Client: How does a small protein grip a site that mixes exposed strand backbone, greasy aromatic rings and acidic side chains? My target is a helix-turn-helix domain protein from Symmachiella.

Target sequence: MKTYEFTLFIDGMTESTDEFANAMFEAGCDDGTCGSSCGRVFIAFDREADSFLEAVLSAISDVHRGGYQVWRIDEADQVTQSDIARRLSVSRQMVHQYVSGQRGPGDFPPPMSDTKSGQKLWSWGEVAEWLHVNNFLDEEIVEQSSIINVINSFLSIRREEGLKPQLVKTIRKAVLS

Starting minibinder: MRLLDDPDVDIFLTLIKKRRRPLSVRRVRDEDGDPIYEVLFEDDPPQLYRLSPGDGIRIERIR

In silico complex, binder last:
């Protein structure tokens, strides 16, 4: 059993409400924090499970059982050094060594932006590619990325089925026959 | 691809969870450019926090 951190965005809402938070708590999401910001509603989970796939699938099921729809898993591309350290299961000092060029081949991706508070942010996509090219990437991180991509693809198709059911029906018939 | 338009909320969640896990967090406004989050803990009335750049990144309860 490990604790997996991930965030699910919720469809059809622009602000978290007490009703939403209570429904999520009652549906089994007591290991999640409901929230909203800038018109996006989310639940940030700290879920114990035997695998990342199990953690995410059970969380999606809980949200749906509570009467709400998952929009996507947050890919969380904007990351701090602390976030990078956490995803790699290494110390912040080790991440700093990569960033400063004291560790690795010295061409670690530059930060892409700062937060409001002045903290530097990197693109996880750029960092992961750099790690992969240099053979530092953990296999678990690659698997998690694949899982996120597949699930988000299915969620996107489901949304389109709701919006343009005839279009999806026509395409599915041709592509999957 | 970036889905969350507010990276500050991720920082806030990291900091507030060190004190206590909230039931909910909601960005309710900005004051002087600083985000203000409404936080609900179990069995407590709603609280307001400021995320500020001060001397390092920190959170401060304001209500």
């Amino acid at each position: 059993m490990k604790t997996y951190e991930f965030t699910l965005f919720i469809d059809g809402m622009t602000e978290s409400t007490d009703e939403f938070a209570n429904a999520m708590f009652e549906a089994g999401c007591d290991d999640g924090t409901c929230g909203s910001s800038c018109g996006r509603v989310f639940i940030a989970f700290d879920r114990e499970a035997d695998s990342f796939l199990e953690a995410v699938l059970s969380a999606i099921s809980d949200v749906h059982r509570g009467g709400y729809q998952v929009w996507r898993i947050d890919e969380a591309d904007q990351v701090t050094q602390s976030d990078i350290a956490r995803r790699l299961s290494v110390s912040r000092q080790m991440v700093h060594q990569y960033v400063s060029g004291q560790r690795g081949p010295g061409d670690f991706p530059p930060p892409m932006s700062d937060t409001k508070s002045g903290q530097k942010l990197w693109s996880w996509g750029e960092v992961a590619e750099w790690l992969h090219v240099n053979n530092f990437l953990d296999e678990e991180i690659v698997e998690q990325s694949s899982i996120i991509n597949v699930i988000n693809s299915f969620l996107s198709i489901r949304r389109e089925e709701g919006l343009k059911p005839q279009l999806v029906k026509t395409i599915r018939k041709a592509v999957l026959s | 691809m970036r889905l969350l338009d507010d990276p500050d909320v991720d920082i806030f969640l990291t900091l507030i969870k060190k004190r206590r896990r909230p039931l909910s967090v909601r960005r309710v406004r900005d004051e002087d450019g600083d985000p203000i989050y409404e936080v609900l803990f179990e069995d407590d009335p709603p609280q307001l926090y400021r995320l500020s750049p001060g001397d390092g990144i920190r959170i401060e309860r304001i209500r």

Consultant: It has to replace the water around the polar groups while covering the rings. In the starting model, a binder strand pairs with target C34 and S36, and a binder helix lies against target T33 and F42. All structures and effects on binding here are computed, with no experiment behind them. Each trial is compared with the parent, the best design so far.

Client: The first trial is D6Y/L13V/K17G. Binder D6 hydrogen-bonds to target S37, L13 rests on target T33 and F42, and K17 forms a salt bridge with target D46.

Consultant: Predicted binding is weaker, and the variant cannot be placed reliably on the target. Glycine removes the charge and tends to loosen a helix, while valine has less reach than leucine. Either could contribute.

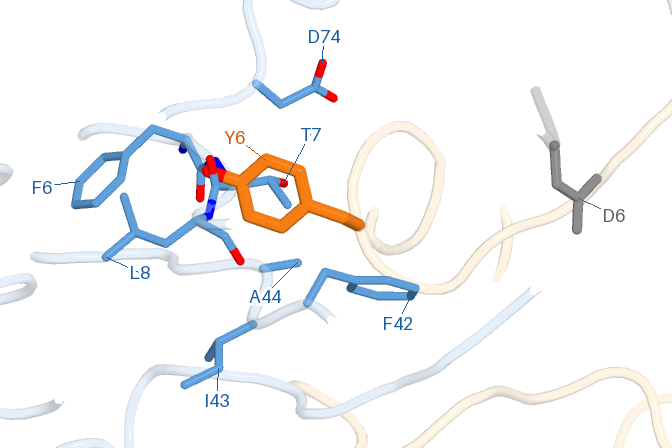
Overlay of binder D6Y near target T7, F42 and D74, with the old side chain gray, the new one orange and target residues blue. Here and below, any dashes link polar atoms that lie close in one sampled model; the discussion ignores those that don't recur across predictions.

Client: What about K17M/R27I/G33A? Binder K17 pairs with target D46, R27 bonds to target S36 through the backbone and touches S37, and G33 has no lasting contact.

Consultant: The predicted effect is negative, with no trustworthy binding mode. Methionine keeps much of lysine's length but cannot form its salt bridge, which is one possible cost.

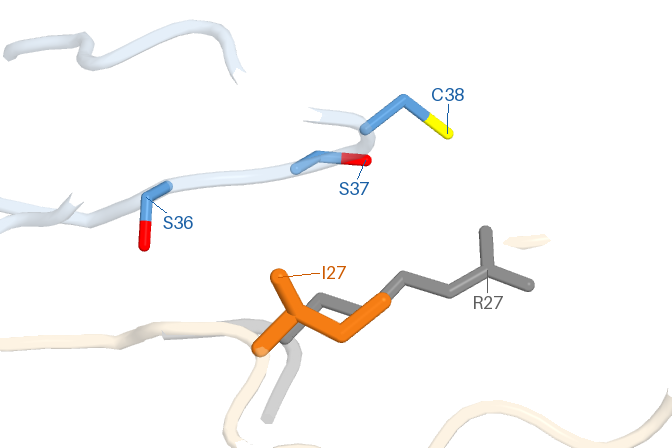
Binder R27I beside target S36, S37 and C38.

Client: And D6N/P22Q/R26E? Binder D6 bonds to target S37, loop residue P22 touches target T33 and bonds to it through the backbone, and R26 pairs with target E15.

Consultant: This gives weaker predicted binding and an uncertain placement. R26E puts an acid where the partner is another acid, so repulsion is plausible. Losing proline may also slacken the approach to the strand.

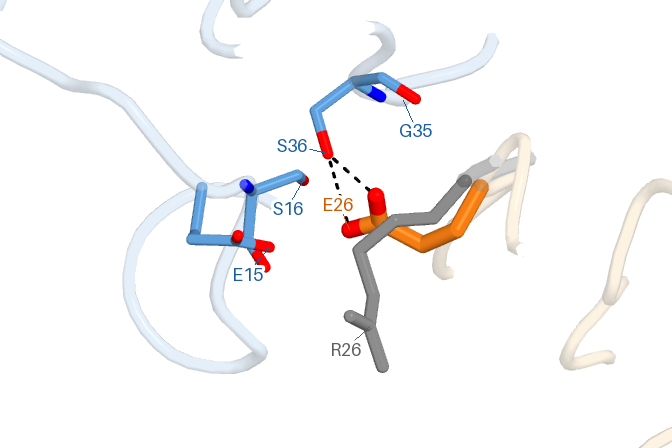
Binder R26E with target E15, S16 and S36.

Client: Take L4N/P35D/S52T. Binder L4 lies against target F9, while P35 and S52, in the binder's second and third strands, make no regular contact.

Consultant: The effect is predicted to be negative, and no dependable complex emerges. Asparagine offers an aromatic ring less greasy surface than leucine does, though the other mutations might disturb the binder's fold.

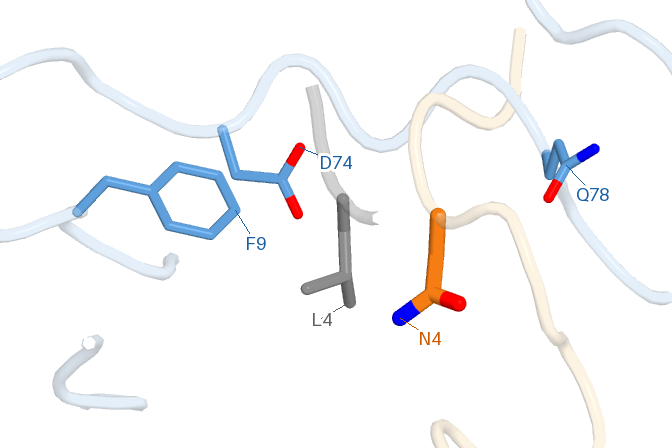
Overlay of binder L4N near target F9, D74 and Q78.

Client: How does I11W/L23F/P35M fare? Binder L23 pairs its backbone with target C34. Neither I11, in the helix, nor P35 consistently meets the target.

Consultant: Predicted binding weakens, and the binder's position is unresolved. Phenylalanine can make the same backbone bond, so the contacts do not explain the result.

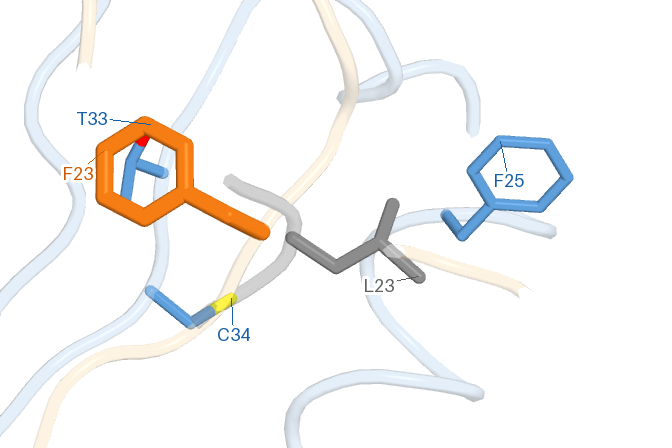
Overlay of binder L23F near target F25, T33 and C34.

Client: Then I11S/L23Y/S24I? Binder I11 is off the interface, L23 bonds to the backbone of target C34, and S24 nestles against that same cysteine.

Consultant: The predicted effect is negative, without a credible docking arrangement. Enlarging neighbouring side chains might crowd the paired strands, but that is only an inference.

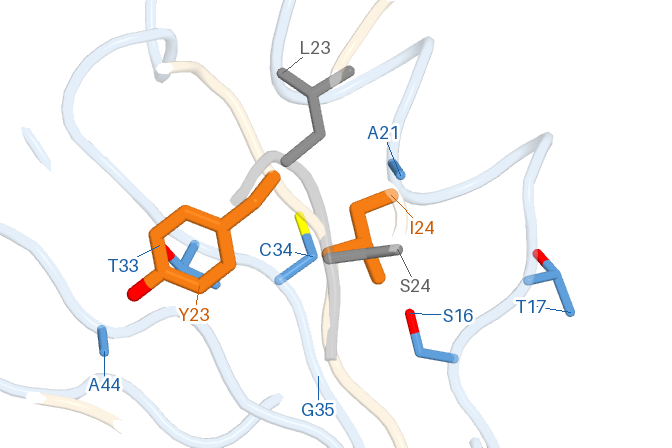
Overlay of binder S24I and L23Y near target A21, T33 and C34.

Client: Consider M1F/L4E/R21H. Binder M1 grazes target R72, L4 covers target F9, and R21 brushes target D30, D31, T33 and D46.

Consultant: Weaker binding is predicted, and the geometry is too uncertain to read. The variant gains an acid and loses an arginine, a shift that probably suits this acidic surface poorly.

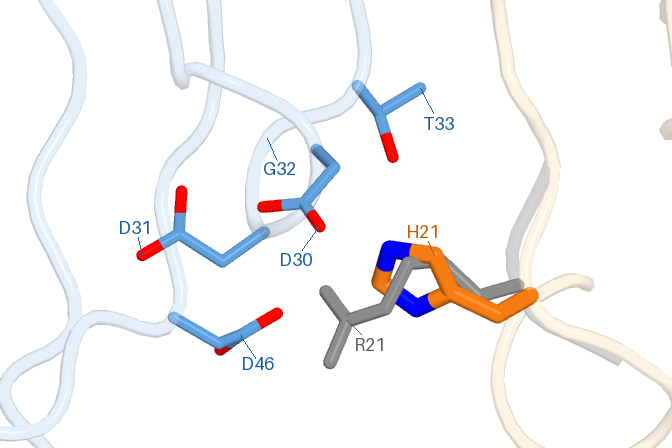
Overlay of binder R21H near target D30, D31, T33 and D46.

Client: What of M1K/R21N/R27T? Binder M1 and R21 have only those glancing contacts, and R27 pairs with target S36 and touches S37.

Consultant: The predicted effect is negative here too, with no settled placement. Both arginines give way to short, neutral residues, and a lysine at the terminus may not make up for their charge near the target's aspartates.

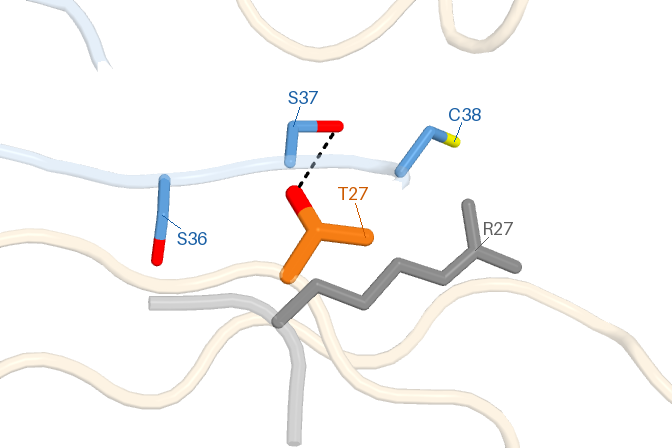
Binder R27T beside target S36, S37 and C38.

Client: Suppose we try D6Q/P22H/V25T. Binder D6 bonds to target S37, and P22 to target T33. V25 touches T33 and pairs with the backbone of target C34 and S36.

Consultant: Predicted binding is weaker, and the complex is poorly defined. Threonine has valine's shape but trades a methyl for a hydroxyl, which may be costly to bury without a partner.

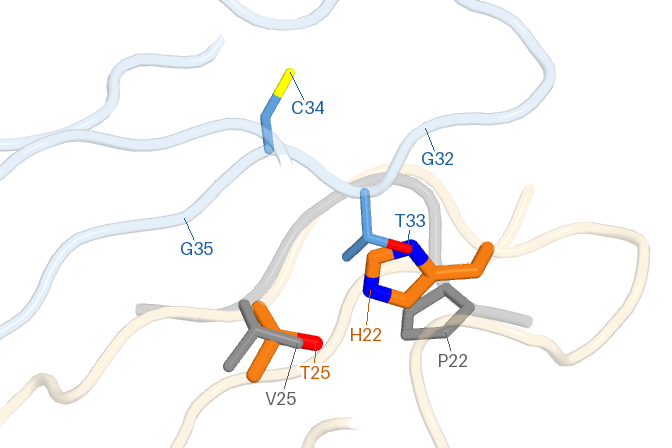
Overlay of binder V25T and P22H near target G32, T33 and C34.

Client: And L3Y/L23I/V25H? Binder L3 sits against target F9 and R72. L23 and V25 both pair with target C34, and V25 also meets T33 and S36.

Consultant: The prediction is a negative effect, with no reliable view of the contacts. Histidine brings a polar ring to a spot held by a compact hydrocarbon, so it could fit badly.

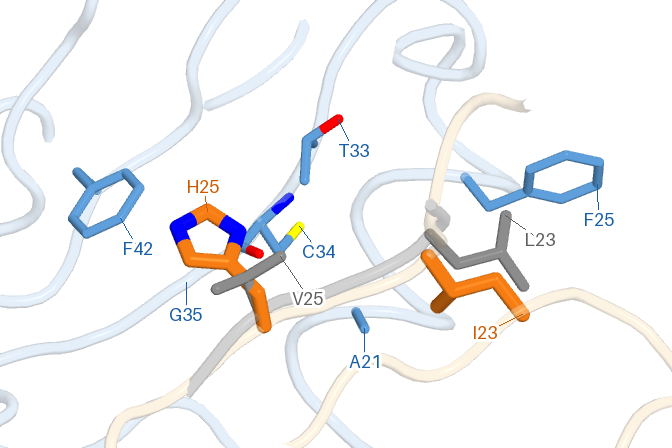
Overlay of binder V25H and L23I near target F25, T33, C34 and F42.

Client: How about L3M/I11P/R27Y? Binder L3 touches target F9 and R72, I11 has no persistent partner, and R27 meets target S36 and S37.

Consultant: Predicted binding comes out weaker, with the docking in doubt. Proline lacks the backbone NH that a helix needs, so I11P could distort the interface without touching the target. The starting design remains the parent.

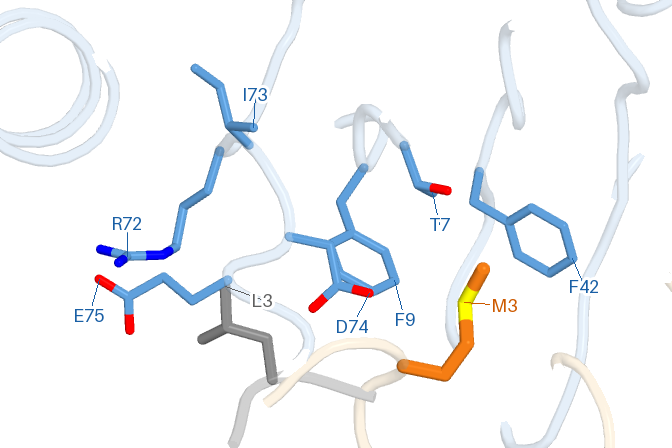
Overlay of binder L3M near target T7, F9, F42 and R72.

Client: Now R2S/L4R/E42V. Binder R2 just reaches target D77, L4 lies on target F9, and loop residue E42 makes no regular contact.

Consultant: Predicted binding is much stronger, and this becomes the parent. The binder shifts position. Its S2 hydrogen-bonds to target D74, R4 pairs with target D83 and bonds to the backbone of Q78, and V42 rests on target F25. Binder L3 leaves target R72, gaining T7, F42 and a backbone bond to D74. Binder V25 loses its bond to target S36, and R26 its salt bridge to target E15.

Swapping an acid for a hydrocarbon beside an aromatic ring probably helps, as may the new polar bonds, but the credit cannot be divided. Position 4 evidently need not be leucine.

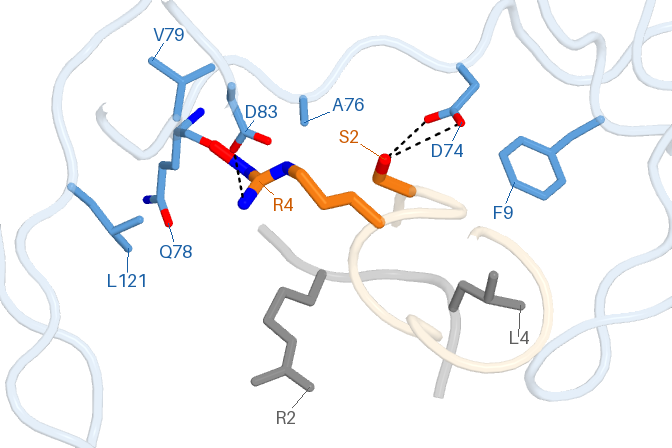
Overlay of binder L4R and R2S near target F9, D74, Q78 and D83.

Client: From that parent, what does M1F/R26E/D44E do? Binder M1 now touches target F9, R40 and W71, with a backbone bond to R72. Binder R26 only skims target E15, and D44 has no stable contact.

Consultant: The predicted effect is strongly negative, and the binder can no longer be placed with confidence. A rigid ring may not fit where flexible methionine does. R26 has no salt bridge to lose here, though glutamate could still repel the target's acids.

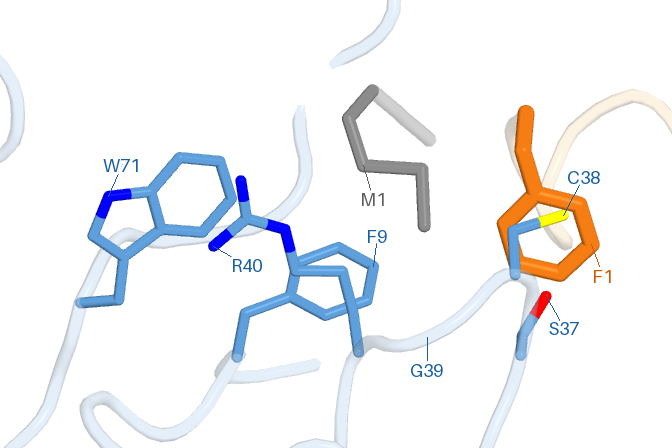
Overlay of binder M1F near target F9, R40 and W71.

Client: What happens with V9E/L23D/S24K? Binder V9 touches target F42. L23 now rests on target A21 and F25 while pairing with C34, and S24 touches C34.

Consultant: Predicted binding is far weaker, with no convincing complex. Acids replace hydrocarbons facing the target's phenylalanines, and shedding water from those charges is likely to be expensive.

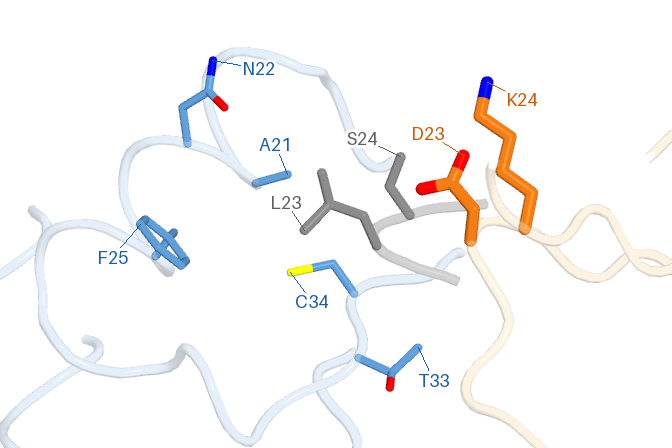
Binder L23D and S24K beside target A21, F25 and C34.

Client: And L3K/V9Y/S24A? Binder L3 touches target T7, F9 and F42 and bonds to D74. V9 meets target F42, and S24 meets target C34.

Consultant: The predicted effect is negative. Binder K3 has no lasting contact, S2 loses target D74, and L13 loses target F42. Yet binder Y9 keeps F42 and bonds to the backbone of target C34, which A24 still touches. Binder R21 gains bonds to target T33 and the A44 backbone, and V25 regains T33. Losing the leucine anchor plausibly outweighs these gains.

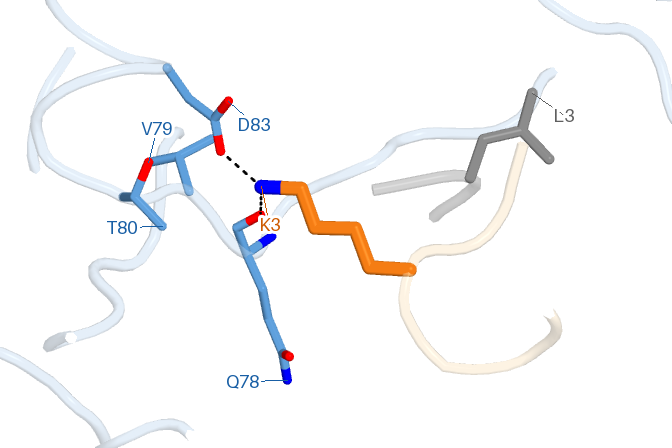
Overlay of binder L3K near target Q78, T80 and D83.

Client: What about I11T/V25I/L40R? Binder I11 is off the interface, V25 pairs with the backbone of target C34, and L40, in the second strand, grazes target D18.

Consultant: Predicted binding is stronger, so these mutations are kept. Binder R40 lies against target D18 and forms a salt bridge with it. I25 keeps the backbone pairing and reaches target T33, probably through its extra carbon. T11 makes no regular contact, and binder L13 loses target F42. The salt bridge and fuller packing may both contribute.

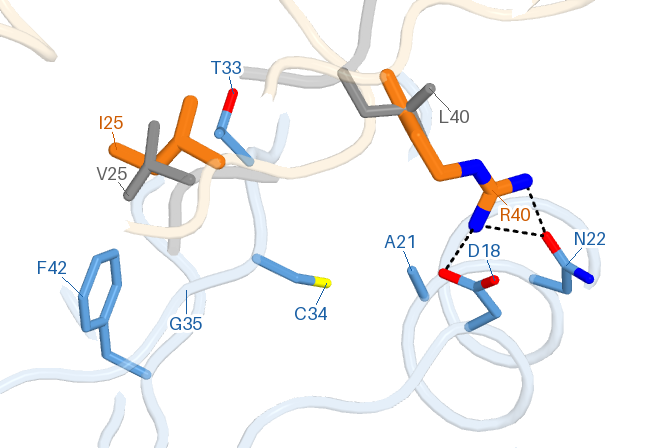
Binder V25I and L40R with target D18, T33 and C34.

Client: Which design is best overall?

Consultant: That last one, carrying R2S/L4R/I11T/V25I/L40R/E42V. Its predicted binding is much stronger than the starting design's, and its interface is modelled with confidence.

Final sequence: MSLRDDPDVDTFLTLIKKRRRPLSIRRVRDEDGDPIYEVRFVDDPPQLYRLSPGDGIRIERIR

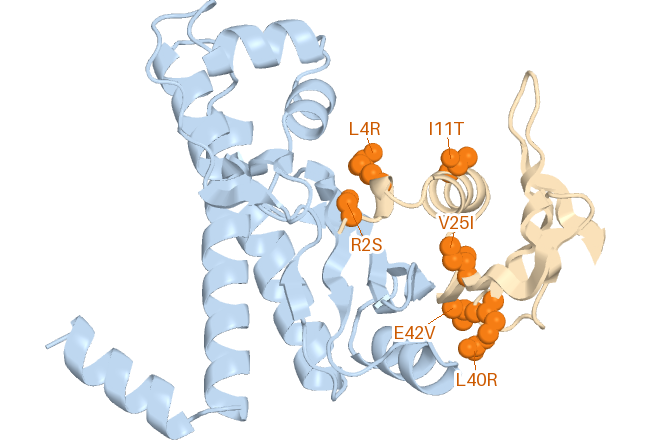
The final complex, with the target pale blue, the binder pale orange and side chains that differ from the start as orange spheres.

Client: So what does this target want from a binder?

Consultant: The predictions favor a strand paired with target C34 through binder L23 and I25, with P22 and a small residue at 24 alongside. Nonpolar side chains flank it: binder L23 and V42 on target F25, L3 and V9 on target F42, and L13 and I25 on target T33.

Around that core, they favor positive charges facing acids, with binder K17 at target E5 and D46, R21 at D46, and R40 at D18. Binder M1 bonds through its backbone to target R72, while small polar S2 and D6 bond to target D74 and S37. Binder R4 is retained, but its contacts are absent from the final model.

The predictions argue against charges at binder positions 3, 9 and 23, polar residues at 25, an acid at 26, and proline or glycine within the helix. Every mutation came in a group, so these are inferred preferences.